Side-chain swaps in a minibinder against a flavodoxin-like protein

The target is a flavodoxin-like domain-containing protein from Planococcaceae, possibly a single domain of it.

Target sequence: MKIGIIVHSQTGHTLLVGERLREKLQSDGHEVRLMRMQNLEKEEAKNPTDVQLDSLPETKGYDALIFGAWVQGFTLCPGFIKYAEQLPDLGQASVSCFLTQQFRYKWMGGNRAMSKMTTSLETKGAVVKSTAIINWSHKKREQQIEELAERFTRQYKA

Starting binder sequence: SNERRRRMRRTLKKYIRLTEEQIEDLREELRNSSSRGRRRSLRNQIFMLEQLLADLKRQLAAV

Predicted complex (target, then binder):
Amino acid sequence: MKIGIIVHSQTGHTLLVGERLREKLQSDGHEVRLMRMQNLEKEEAKNPTDVQLDSLPETKGYDALIFGAWVQGFTLCPGFIKYAEQLPDLGQASVSCFLTQQFRYKWMGGNRAMSKMTTSLETKGAVVKSTAIINWSHKKREQQIEELAERFTRQYKA
Amino acid sequence: SNERRRRMRRTLKKYIRLTEEQIEDLREELRNSSSRGRRRSLRNQIFMLEQLLADLKRQLAAV
């Protein structure tokens, strides 16, 4: 399959998860393109209207999409919100979503941020197949990443 | 129902305890850290979790 992985990543944590997914999917024989967005501003933007993105990754031409973002404080990072607002109709595209969160538990913002993320994509016509939250300060963080990679990539095995 | 209210109280008390535990873990790490960047990050995390803790306590009081 041709799979697009689109991440918003400022400090590199979300990008690292995206790289692990790409490696796994490529080893399974898929054609994978990993695309990163960042906010151009050095200071942390609090609202989507304050964001300027360095790129707007294309969503067309993929059999499936994986979106990655991060929890800023207790909500979805404004950069991803800005990107999602600009997306065209996704036409029932199969998507999966993941978030990285610095705090230990999903209820410390991750669950709310995931709800916002999935709702934004579903409003554009996407069909969300799988979701995952990686708690970056959790001592089993690497196990969480491995489990995410196994669960997400299982969807595409022939 | 009273069952729903009891479940809400149990969940909030659990979250309060877990939030307090992470705050204490972060404070311990802060006491042992000398990097200015890491110290600023830890202080920001503690501040954020203290705001969450206050909100959880307000929710518990309203149940």

Every structure and every change in binding described here is a computer prediction, and none has been measured.

Trial 1. Are L to F at position 18 and M to L at position 48, together, expected to enhance or reduce affinity? Result: Expected to reduce it greatly, compared with the parent, meaning the best design so far (here the starting binder). Position 18, on the binder's first helix, lies against the target's Y105 and W107 with either side chain. On the second helix, M48 touches the target's G73, F74 and F103, while leucine reaches only the two phenylalanines. This trial alone cannot divide the blame, and neither swap is kept.

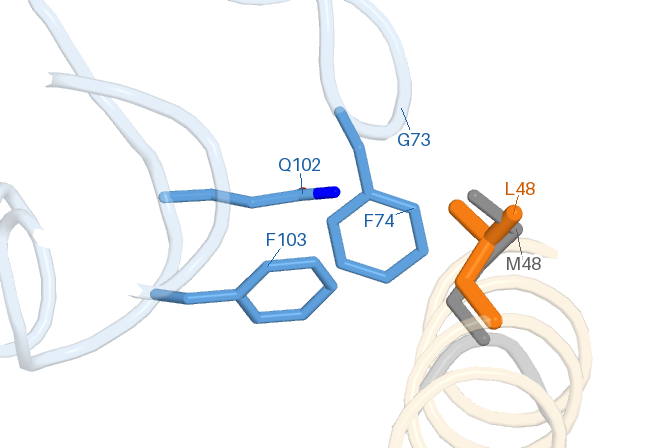
M to L at binder position 48 near the target's G73, F74 and F103, with the old side chain gray, the new one orange and target residues blue. These views use one predicted model apiece and draw its polar contacts as dashes; only those that persist from model to model count as bonds in the text.

Trial 2. Which direction does predicted binding move with L to E at position 52 and L to F at position 56? Result: Sharply downward. In the parent's second helix, L52 rests on the target's F74 and M108, and L56 only grazes its W107. The variant cannot be placed reliably on the target. Putting a charged glutamate against greasy side chains is a plausible cause, though the larger residue at 56 may contribute. The parent stands.

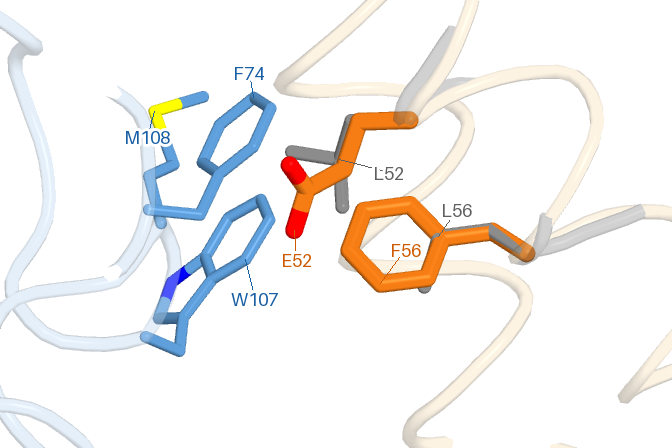
L to E at binder position 52 and L to F at 56, overlaid on the parent's pose near the target's F74, W107 and M108.

Trial 3. Is L to K at position 49 harmful or helpful? Result: Very harmful to predicted binding. The binder's L49, on the second helix, sits against the target's F103 and M108, and with lysine there no trustworthy bound arrangement emerges. Neither target side chain offers an opposite charge, so burying lysine probably means stripping its water for little return. Leucine stays.

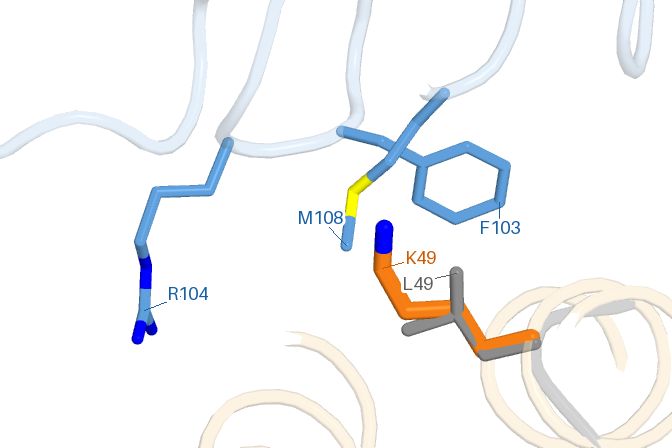
L to K at binder position 49, overlaid on the parent's pose near the target's F103 and M108.

Trial 4. Suppose M to L at position 48 were present by itself. Would this design be predicted to bind more poorly? Result: No, better. Leucine gives up methionine's contact with the target's G73 but keeps F74 and F103. It has fewer rotatable bonds, so it may lose less freedom on settling against those rings. The swap enters the parent. Its benefit also points to phenylalanine at binder position 18 as the liability in trial 1.

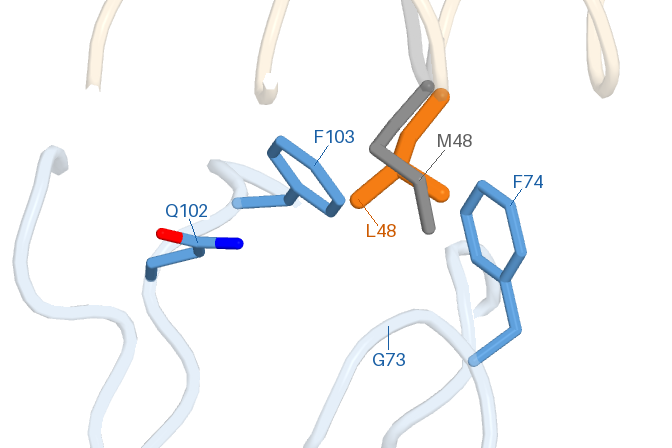
M to L at binder position 48, beside the target's G73, F74 and F103.

Trial 5. With L to H at position 18, would the modelled binder hold the target more firmly? Result: No, far less firmly. Leucine touches both Y105 and W107 of the target, whereas histidine touches only Y105. The second helix's contacts shift too: binder L52 trades the target's M108 for W107, L56 settles onto W107, and L49 picks up F74. These additions do not rescue the design. Since both phenylalanine and histidine fare badly, position 18 seems to suit leucine's branched shape better than a flat ring. The swap is dropped.

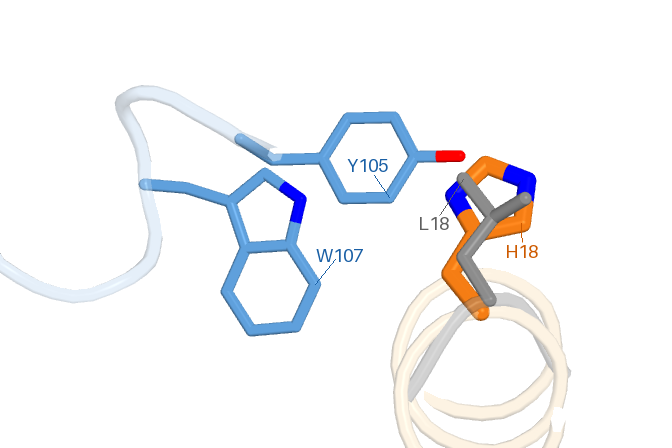
L to H at binder position 18, beside the target's Y105 and W107.

Trial 6. Is Q to I at position 45 expected to enhance or reduce affinity? Result: Expected to reduce it. Both side chains lie against the target's Q102 and F103 from the binder's second helix. The visible loss is on the first helix, where binder Q22 no longer hydrogen bonds to the target's S137. Isoleucine branches close to the backbone and may nudge the fit enough to disturb that bond. The parent keeps its glutamine.

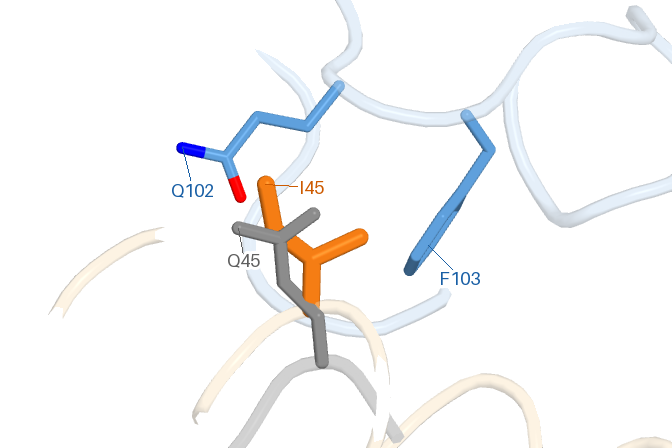
Q to I at binder position 45, beside the target's Q102 and F103.

Trial 7. Which way does computed binding move with Q to D at position 22? Result: Steeply downward. In the parent, Q22 lies against the target's F103 and R104 and hydrogen bonds to both the R104 backbone and S137. With aspartate, the binder's placement becomes uncertain. Aspartate is shorter, negatively charged and unable to donate a hydrogen bond from its side chain, so it probably cannot reproduce that arrangement. Glutamine stays.

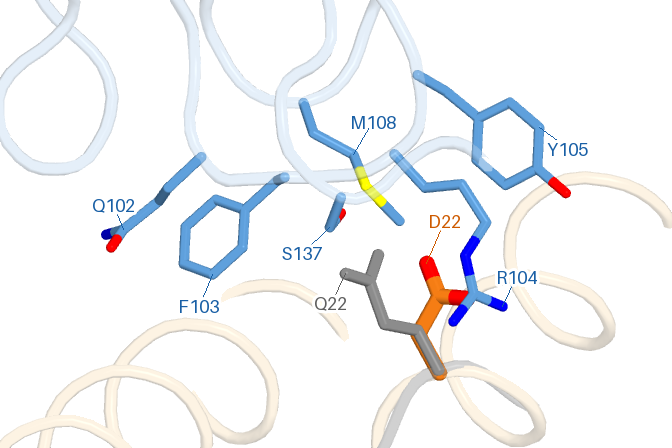
Q to D at binder position 22, overlaid on the parent's pose near the target's F103, R104 and S137.

Trial 8. Is the pairing of D to E at position 25 with L to M at position 48 harmful or helpful? Result: Very harmful, by prediction. On the first helix, glutamate preserves aspartate's salt bridge to the target's R104. Methionine regains the target's G73, and binder L49 adds F74, but binder Q22 loses its packing against R104 and its bond to S137. Undoing the swap from trial 4 probably costs something, and the longer acid might reposition R104, although its own effect is not isolated. Both swaps are discarded.

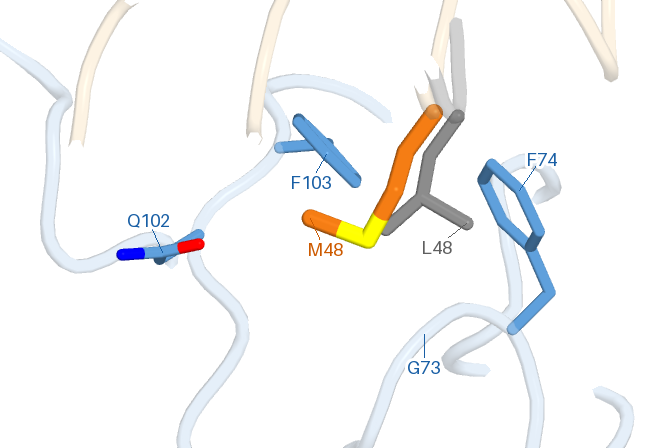
L to M at binder position 48, beside the target's G73, F74 and F103.

Trial 9. Suppose L to I at position 56 were present. Would the design be a poorer binder in the prediction? Result: No, a better one. This position, late in the second helix, sits at the edge of the interface, and both side chains merely brush the target's W107. The contacts do not explain the gain. I56 joins L48 in the parent.

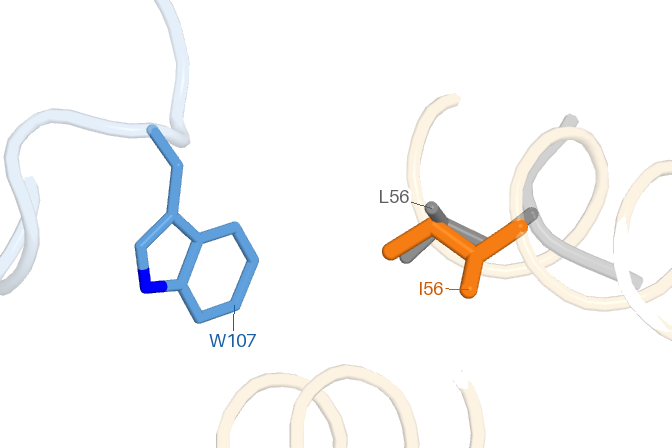
L to I at binder position 56, near the target's W107.

Trial 10. Given Q to F at position 45, would the binder be expected to grip the target more firmly? Result: No, less firmly. Phenylalanine meets the same target residues as glutamine, Q102 and F103. A ring can pack well against another ring, but here it finds no new partner and replaces a polar group beside the target's polar Q102. The contacts leave the reason for the loss unclear, and the parent is unchanged.

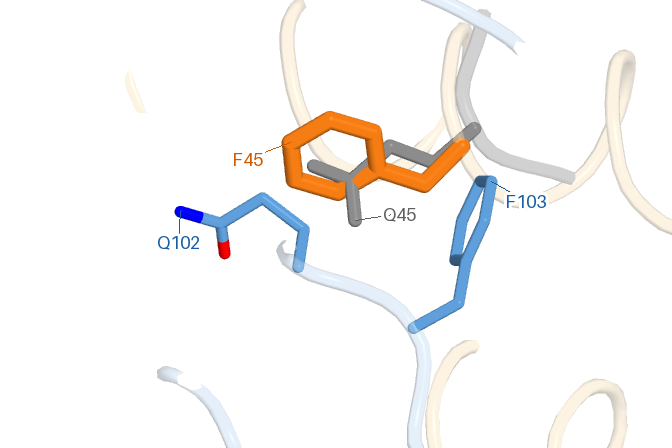
Q to F at binder position 45, beside the target's Q102 and F103.

Trial 11. Are L to Y at position 26 and Q to F at position 45, together, expected to enhance or reduce affinity? Result: Expected to enhance it. L26, on the binder's first helix, has no lasting contact with the target. Tyrosine reaches across, hydrogen bonding to the target's Q102 and packing against F103, while binder F45 touches those same two residues. Trial 10 differs only in lacking the tyrosine, so Y26 is what turns a loss into a gain, probably by offering both a ring and a hydroxyl. Whether it needs F45 is unsettled, since it is not tested alone. Both swaps enter the parent.

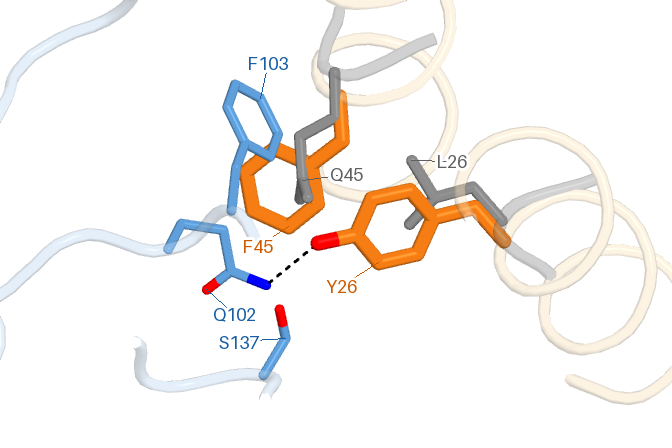
L to Y at binder position 26 and Q to F at 45, beside the target's Q102, F103 and S137.

Trial 12. Which direction does predicted binding take with Q to S at position 22? Result: Far downward. Serine makes only glancing contact with the target's Y105 and M108. Glutamine's hydrogen bonds to the R104 backbone and S137 are gone, as is its packing against F103 and R104. Serine can hydrogen bond, but it seems too short to reach these partners. The swap is not kept.

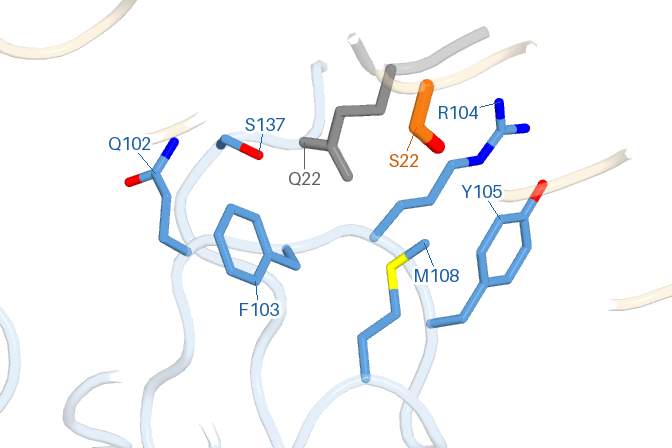
Q to S at binder position 22, among the target's F103, R104, Y105, M108 and S137.

Trial 13. Is Q to M at position 22 harmful or helpful? Result: Severely harmful, as modelled. Methionine has the reach, lying against the target's F103, R104, Y105 and M108, but makes neither of glutamine's hydrogen bonds. Binder Y26 also loses its bond to the target's Q102, and binder L49 loses M108. Taken with aspartate and serine, this suggests that the position needs both glutamine's length and its amide. The parent retains Q22.

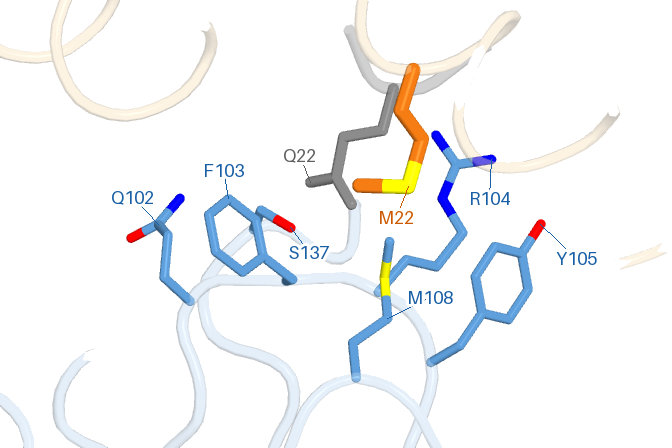
Q to M at binder position 22, among the target's F103, R104, Y105, M108 and S137.

Trial 14. Suppose F to I at position 45 were present. Would the binder be predicted to do worse? Result: Yes, much worse. Where phenylalanine packs against the target's Q102 and F103, isoleucine hardly reaches them. Binder Y26 also loses its hydrogen bond to Q102 and its contact with F103, so the ring at 45 may help hold the tyrosine in place. As in trial 6, isoleucine here is accompanied by a broken hydrogen bond from the other helix. F45 stays.

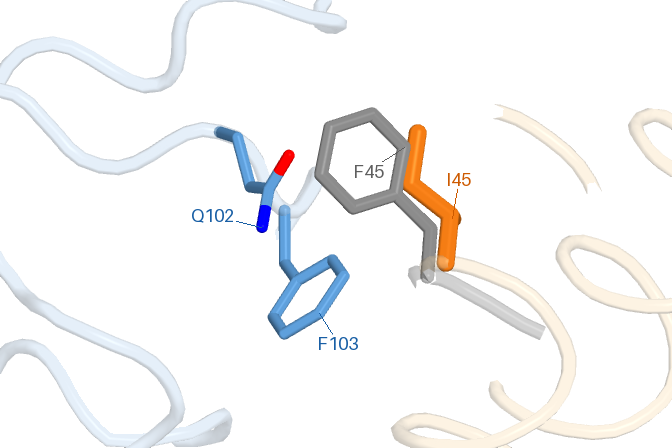
F to I at binder position 45, beside the target's Q102 and F103.

Trial 15. With E to R at position 21 and L to F at position 52, would the modelled binder hold on more firmly? Result: No, less firmly. On the first helix, E21 skims the target's R104 and Y105, and arginine skims only R104. Phenylalanine at 52 keeps the target's F74 and M108 and adds W107, while binder T19 gains M108 and binder L49 gains F74. Positive charge near R104 could offset the added packing, or the ring could crowd the interface; the trial cannot separate these explanations. Neither swap is carried forward.

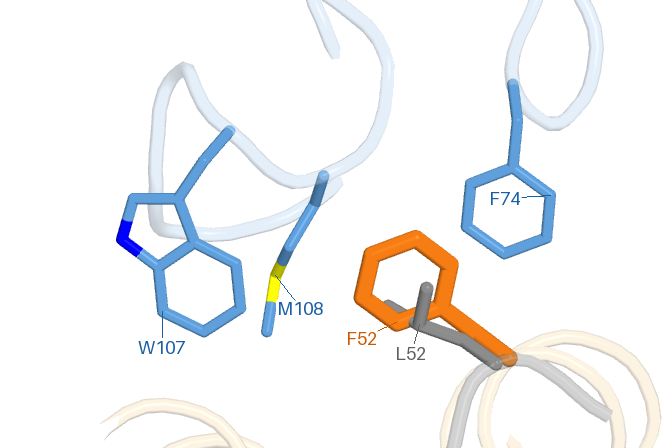
L to F at binder position 52, beside the target's F74, W107 and M108.

Trial 16. Are L to V at position 18 and L to P at position 49 expected to enhance or reduce affinity? Result: Expected to reduce it drastically. The parent's L18 covers the target's Y105 and W107, and its L49 covers F103 and M108, but the variant has no dependable position on the target. Valine has less reach than leucine, and proline lacks the backbone hydrogen that a helix normally uses for bonding. Either could be responsible, and both are dropped.

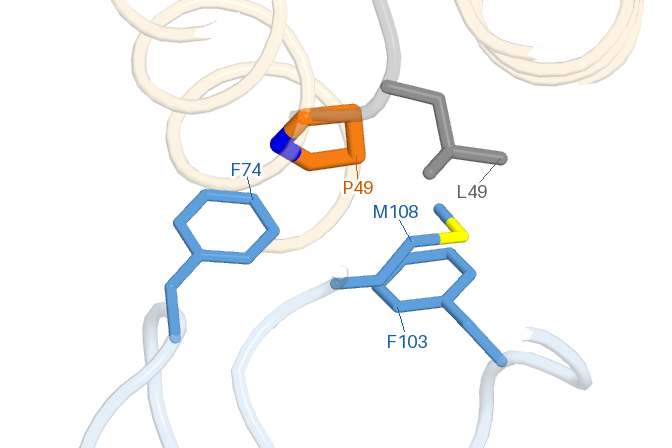
L to P at binder position 49, near the target's F74, F103 and M108.

The best design overall is the one from trial 11. It carries L to Y at position 26, Q to F at 45, M to L at 48 and L to I at 56. It is predicted to bind far better than the starting binder, and its interface is modelled with confidence.

Final binder sequence: SNERRRRMRRTLKKYIRLTEEQIEDYREELRNSSSRGRRRSLRNFIFLLEQLLADIKRQLAAV

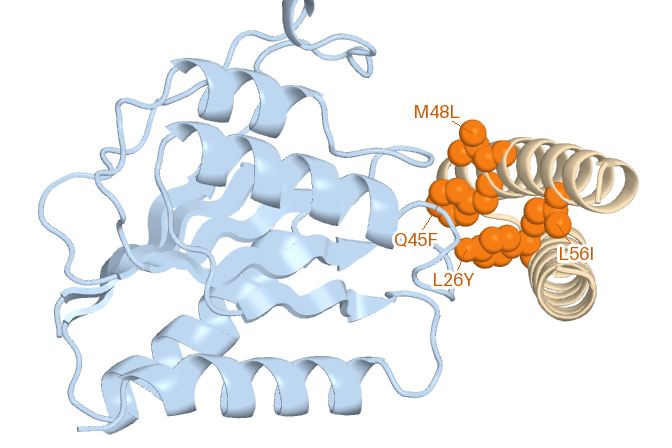
The whole final complex, with the target pale blue, the binder pale orange and the side chains that differ from the start as orange spheres.

The predictions favor a binder that covers this target's aromatic, greasy loops while making a few well-placed polar bonds. On the binder's first helix, they favor glutamine at 22 for the target's R104 backbone and S137, and leucine at 18 for its Y105 and W107. The best design also keeps Y15 against the target's W107 and D25 paired with R104, though neither is tested alone. At the target's Q102 and F103, the favored combination is tyrosine at binder position 26 with phenylalanine at 45. On the second helix, leucines at 48, 49 and 52 cover the target's F74, F103 and M108, and isoleucine is preferred to leucine at 56.

The predictions disfavor aspartate, serine or methionine at binder position 22, rings at 18, lysine at 49, isoleucine at 45, and phenylalanine at 45 without its tyrosine partner. Charge at 52 and proline at 49 also look risky, though each is seen only alongside another swap. Touching more of the target does not by itself improve predicted binding, especially when the change costs the hydrogen bonds made by binder Q22 or Y26.